An exposed phenylalanine, set on a strand near a pair of glutamates, marked the site on Vibrio isopentenyl-diphosphate Delta-isomerase that a 64-residue minibinder was modelled to cover. All structures and effects on binding described here were predicted by computation, and none was measured.

Target sequence: MTSATERVVLIDSNYQPIGTAEKASIHDENTPLHLAFSCYLFNDLNQVLLTRRSLEKIAWPGVWTNSFCGHPLPEEVFSDAVYRRADYELGAKISDIRCVCEEFHYYARDSSGVIENEFCPVFQARLSSELAPRATEVADFVWIDFDELLHSVQSAPFAFSPWMCEQLSKRELVAHIKQGLLF

Starting binder sequence: QSLEAAANMTVPEYLPRVIERKRRRHADYLAGNPDPDDPNAGPLTDRDREIIDFALRVLAAAAQ

Computed backbone of the complex, before any changes:
């Protein structure tokens, strides 16, 4: 570990809009790790929601990715964090939250130099309302068959977020997702 | 099953499980007894150590 002083590393509920306070995370070889979650949202036809990140997002603007991600608040139960971000980003009510991967970790730098260093459980859930995506979070969306998404990330990984491509390359994660679709 | 349990946990409840699982995996490796069903079986990686260090710091802060 470098000599960089670790103060108190709290879970940020929305890491992306943090201004100059995040400067150390960009320039540090041991870029501060933080806890997040990823979620794959399914409709009644077992199609998965793919979202395009708003062009206003600091990290990976305009990139197609899994339905939504977020950060738990201090003392927040993970399912409550998933409910809260589904509502905030998508205007969505959801149900049947299931963990499909207990831990996924990811380190990358996007084309603008923004660094992400995260680990997270990965969830799936069911949509139980209409969608009303927040324009500052979501630029576009599409429902796609899960098997078609799996083929697409393998064939054209550069078209998608690197964390979704890596998540969907994990056989156990994919198996857990498919098992959840049988209910 | 531990997968379902994660959804119902807070951060201070989740992080000790992450630490325990990684430490158990490492102990099994050192004993020559890696779990054949664990795709992550083996010694702790540098990334594992970073995650353990982070988790311990968060837990220490939460206890204050």
């Amino acid at each position: 570990m470098t000599s960089a002083t670790e103060r108190v590393v709290l879970i940020d509920s929305n890491y992306q809009p943090i201004g100059t306070a995040e400067k150390a995370s960009i320039h540090d070889e041991n870029t501060p790790l933080h806890l997040a979650f990823s979620c794959y949202l399914f409709n009644d036809l077992n199609q998965v929601l793919l979202t395009r990140r708003s062009l206003e997002k600091i990290a990976w603007p305009g990139v197609w990715t899994n339905s939504f991600c977020g950060h738990p608040l201090p003392e927040e139960v993970f399912s409550d964090a998933v409910y809260r971000r589904a509502d905030y980003e998508l205007g969505a009510k959801i149900s049947d939250i299931r963990c499909v991967c207990e831990e996924f970790h990811y380190y990358a730098r996007d084309s603008s130099g923004v660094i992400e260093n995260e680990f997270c459980p990965v969830f799936q859930a069911r949509l139980s309302s209409e969608l009303a995506p927040r324009a500052t979070e979501v630029a576009d969306f599409v429902w796609i068959d899960f098997d078609e998404l799996l083929h697409s990330v393998q064939s054209a990984p550069f078209a998608f977020s690197p964390w979704m491509c890596e998540q969907l390359s994990k056989r156990e994660l994919v198996a857990h997702i498919k098992q959840g679709l049988l209910f | 099953q531990s997968l379902e349990a994660a959804a119902n946990m807070t951060v201070p409840e989740y992080l000790p499980r992450v630490i325990e699982r990684k430490r158990r995996r490492h102990a099994d490796y050192l004993a020559g007894n890696p779990d054949p069903d664990d795709p992550n079986a083996g010694p702790l990686t540098d990334r594992d150590r970073e995650i353990i260090d982070f988790a311990l710091r968060v837990l220490a802060a939460a206890a204050q």

That phenylalanine, target Phe119, met Leu15 from the binder's first helix and Ile51 and Phe54 from its second. Basic residues of the first helix paired with target Glu102 and Glu103, while the binder's N-terminal loop made backbone hydrogen bonds to target Phe78 and Ser79. Each variant was made from the running best, initially this design, and compared with it.

## Variant 1: M9E

M9E, in the N-terminal loop, was predicted to be neutral and was not kept. Methionine and glutamate both hydrogen-bonded to target Phe78 backbone to backbone, an interaction that needs no particular side chain.

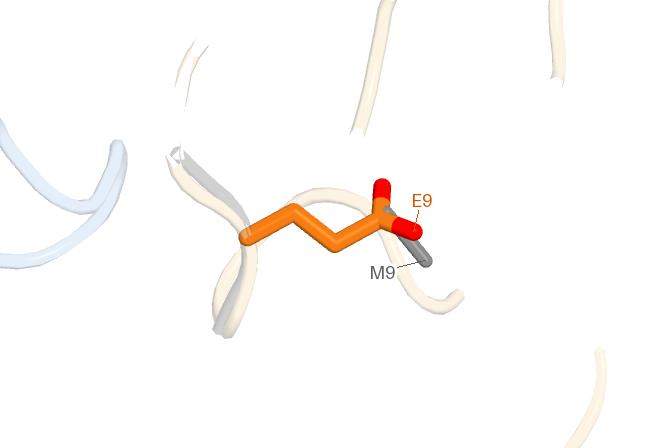
M9E, with no target residue near enough to draw; close-ups show old side chains in gray, new ones in orange and target residues in blue. In every panel, a dashed line is a polar contact in that particular model; the description keeps to bonds found in a majority of the models.

## Variant 2: L15Q

The calculation strongly disfavored L15Q, in the first helix. Leu15 had rested against target Phe119, whereas the glutamine variant could not be placed reliably on the target. A polar amide may have disturbed hydrophobic packing at the interface or within the binder.

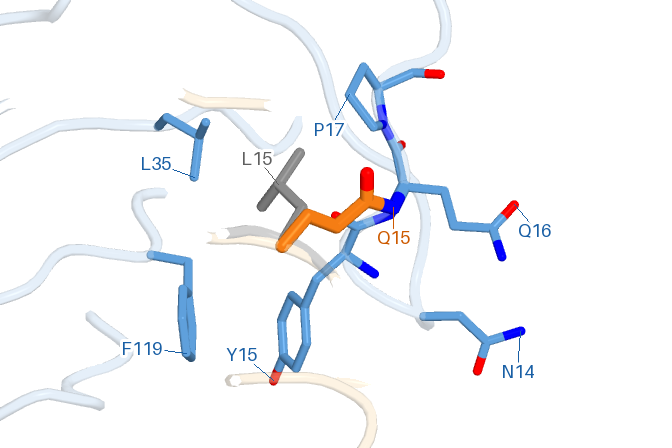
L15Q beside target Tyr15, Pro17, Leu35 and Phe119.

## Variant 3: D53P

D53P, in the second helix, was neither favored nor disfavored, and the running best stood. Neither residue touched the target consistently. Although proline often strains helices, no net cost appeared, nor any benefit from new contacts made by binder Val11 and Pro12.

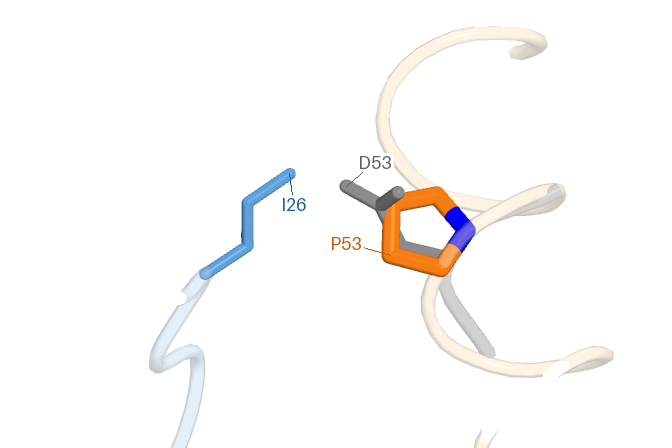
D53P near target Ile26, with the old binder superposed on the new pose.

## Variant 4: L15A/R47E

L15A/R47E was predicted to be strongly deleterious. Binder Leu15 had covered target Phe119, and Arg47, in the second helix, had lain against target His105 while hydrogen-bonding to Asn117 and the Tyr106 backbone. The variant had no dependable binding mode. Lost hydrophobic bulk, charge reversal near an acidic surface, or both could have been responsible.

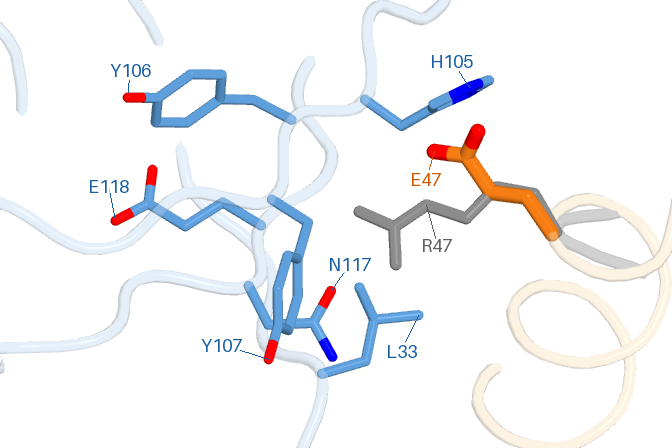
R47E laid onto the earlier pose, near target His105, Tyr106 and Asn117.

## Variant 5: A5D

A5D, in the N-terminal loop, was favored by the calculation and became the running best. Neither alanine nor aspartate made a persistent target contact. Binder Val11 gained packing against target Phe78, but the contacts offered no clear explanation.

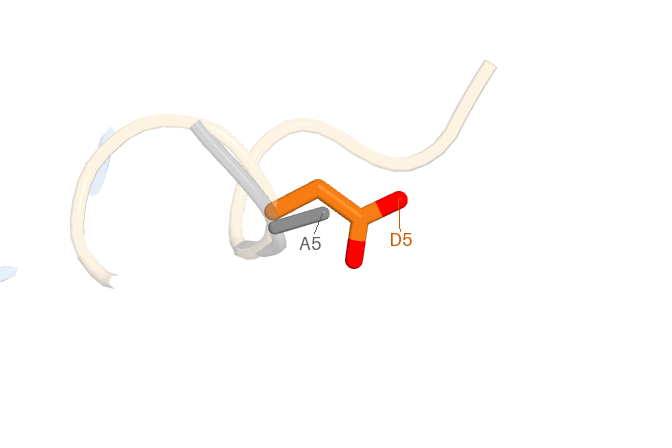
A5D, with no target residue within drawing distance.

## Variant 6: L3V/V18K

For L3V/V18K, the predicted effect was strongly deleterious. In the binder's loop, Val3 lost the leucine's contacts with target Val100, Glu102 and His176. In the first helix, Val18 had only grazed target Glu103, whereas Lys18 formed a salt bridge with Glu102 and pressed against Glu103 and Phe119. The binder shifted, losing contacts that included the bridge from its Lys22 to target Glu103. Accommodating the long lysine may have cost more than its ion pair returned.

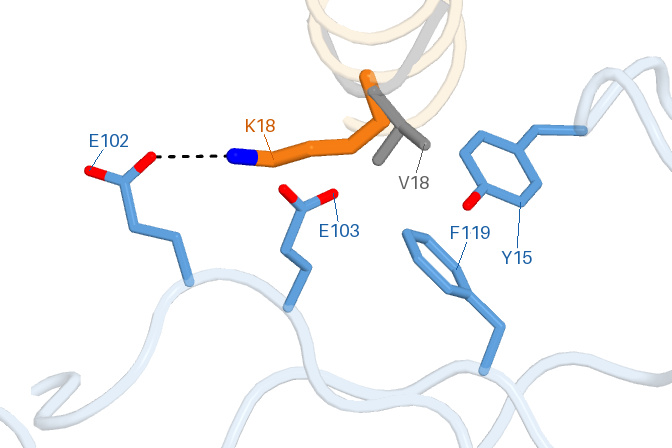
V18K among target Tyr15, Glu102, Glu103 and Phe119.

## Variant 7: A62L

A62L, near the end of the second helix, was computed to be neutral and was not adopted. Alanine had brushed target Glu75, and leucine reached Pro74 as well, but both contacts were marginal.

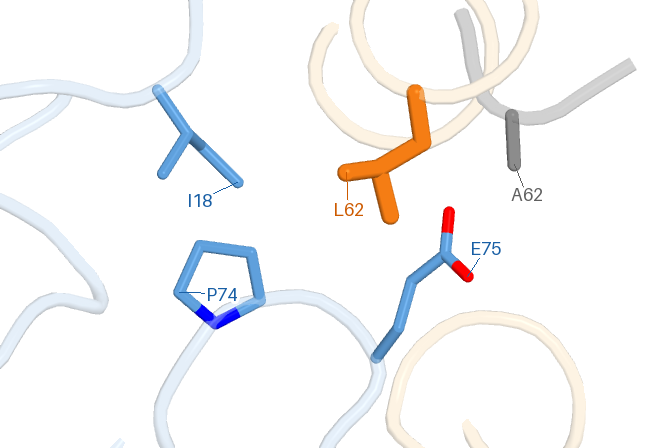
A62L near target Ile18, Pro74 and Glu75.

## Variant 8: A7L

The calculation disfavored A7L, in the N-terminal loop. Leucine preserved the hydrogen bonds to target Ser79 and the contact with Phe123, and added packing against Ser79, Ile97 and Arg98. However, binder Ala6, Thr10 and Val11 lost contact with target Cys99, Glu76 and Phe78, respectively. The extra bulk probably unseated the neighboring residues.

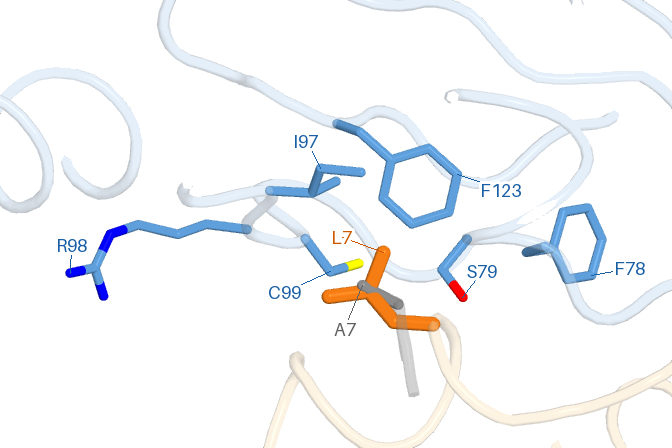
A7L with target Ser79, Ile97, Arg98 and Phe123.

## Variant 9: L3F/R21H

L3F/R21H was predicted to be neutral, leaving the running best unchanged. Binder Phe3 gave up the leucine's packing, and His21, in the first helix, lost the arginine's salt bridges to target Glu102 and Glu103. Other basic residues on that helix may have made these bridges redundant.

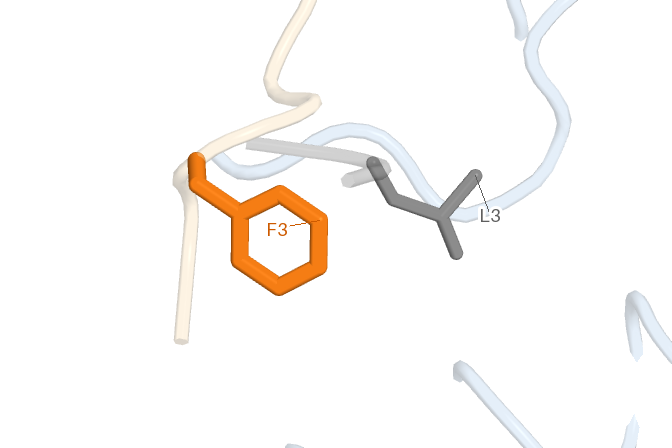
L3F, with the old binder superposed on the new pose and no target residue close enough to show.

## Variant 10: L3R

L3R was also neutral in the calculation and was set aside. Arginine retained none of the leucine's contacts with target Val100, Glu102 and His176. These therefore seemed dispensable, which pointed to V18K as the likelier source of harm in variant 6.

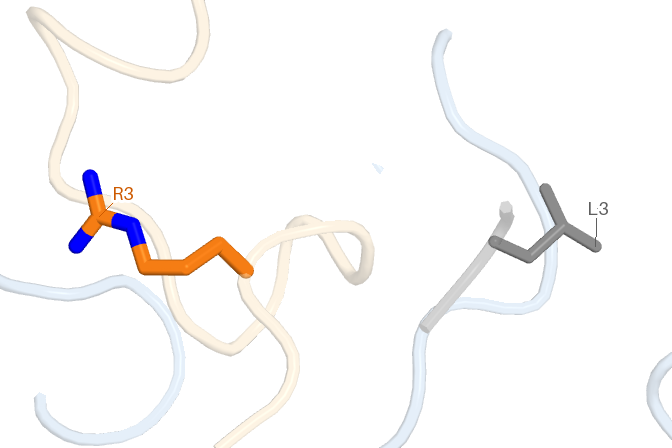
L3R, with the old binder overlaid on the new pose and no target residue in range.

## Variant 11: I51F

I51F, in the second helix, was predicted to be beneficial and joined A5D in the running best. Isoleucine had touched target Leu33, His105 and Phe119, while phenylalanine engaged only Phe119, suggesting favorable packing between aromatic rings. Binder Val18 now packed against target Glu103, and binder Arg25 formed a salt bridge with it. Binder Leu15 lost its contact with target Phe119, hinting that its importance lay partly in supporting the binder's fold.

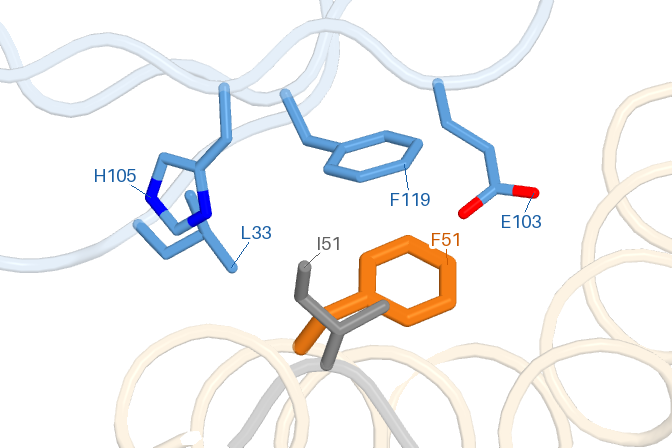
I51F amid target Leu33, Glu103, His105 and Phe119.

## Variant 12: A61N

The calculation was indifferent to A61N, which was not retained. Neither side chain at this second-helix position held a contact with the target, so the added amide apparently had little to contribute.

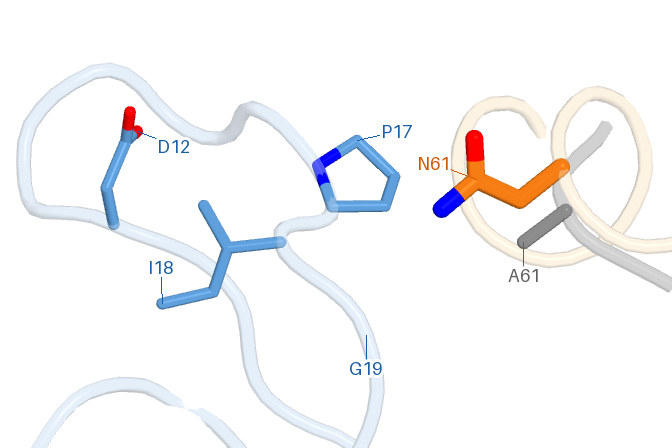
A61N near target Asp12, Pro17, Ile18 and Gly19.

## Variant 13: P12K/R47K

P12K/R47K had a neutral predicted effect and was not carried forward. In the binder's first helix, Lys12 only skimmed target Glu75, against which proline had packed. Binder Lys47 still lay against target His105 but lacked the arginine's hydrogen bond to that residue's backbone. A long, positive side chain seemed sufficient there.

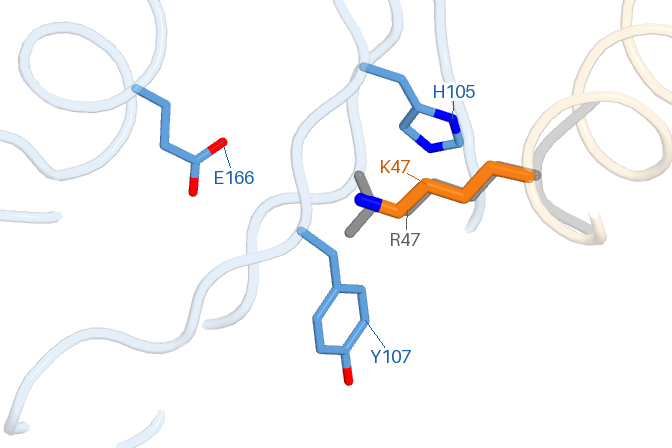
R47K with target His105, Tyr107 and Glu166.

## Variant 14: K22E/F54L

K22E/F54L was strongly disfavored by the calculation. Binder Lys22 had paired with target Glu103 and touched Phe119; glutamate instead brought a negative charge close to Glu103. Binder Phe54 had spanned target Ile11, Leu33, His34 and Leu35, of which leucine reached only Leu33. Repulsion and reduced hydrophobic coverage were both plausible causes, and the variant did not separate them.

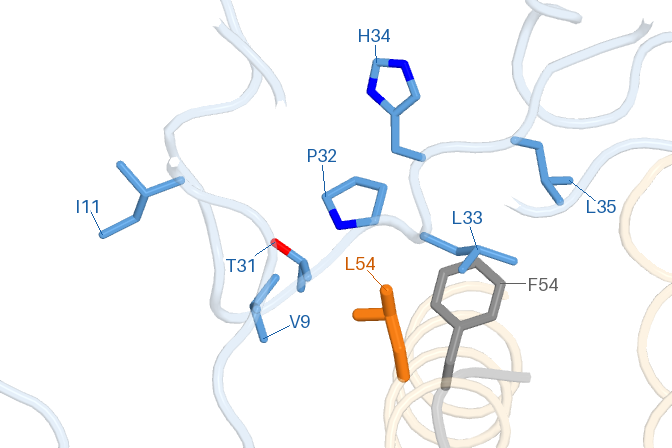
F54L facing target Ile11, Leu33, His34 and Leu35.

## Variant 15: V58Y/A62L

V58Y/A62L, in the second helix, was predicted to be beneficial and became the running best. Binder Val58 had scarcely reached target Ile11, whereas Tyr58 packed against target Pro74 and hydrogen-bonded to its backbone. Binder Leu62 settled against target Glu75, which alanine had merely brushed. Since A62L alone had been neutral, tyrosine's combination of ring and hydroxyl was the likelier contributor, although it was never tested separately.

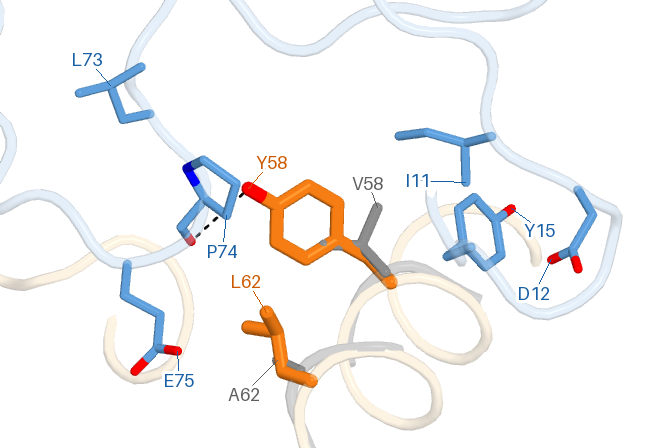
V58Y/A62L near target Ile11, Tyr15, Pro74 and Glu75.

## The resulting design and its site

The best design overall carried A5D/I51F/V58Y/A62L. The calculation strongly favored it over the start and placed its interface with confidence.

Final binder sequence: QSLEDAANMTVPEYLPRVIERKRRRHADYLAGNPDPDDPNAGPLTDRDREFIDFALRYLAALAQ

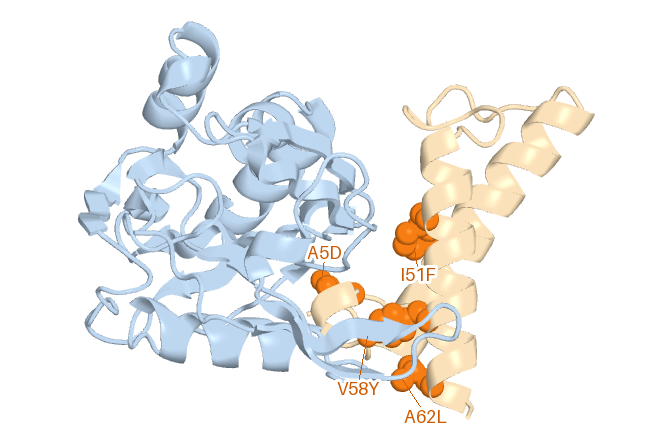
The final complex, with the target in pale blue, the binder in pale orange and the mutated side chains as orange spheres.

The predictions favored a binder with an aromatic face on its second helix: Phe51 against target Phe119, Phe54 over target Leu33 and Leu35, and Tyr58 at target Pro74, accompanied by binder Leu62. On the first helix they favored keeping Leu15 and probably a compact, nonpolar residue at position 18. Basic side chains, including binder Lys22, complemented target Glu102 and Glu103. Binder Val11 and Tyr14, never varied, covered target Phe78. In the binder's loop, small Ala7 suited the backbone pairing with target Ser79, and aspartate was preferred at position 5, where it hydrogen-bonded to the target Cys99 backbone in the final model.

Binder positions 3, 9, 12, 21, 53 and 61 each tolerated a substitution. The predictions argued against bulk at position 7 and a polar residue at 15. On the less certain evidence of paired mutations, they also discouraged lysine at 18, acids at 22 or 47, and smaller side chains at 15 or 54.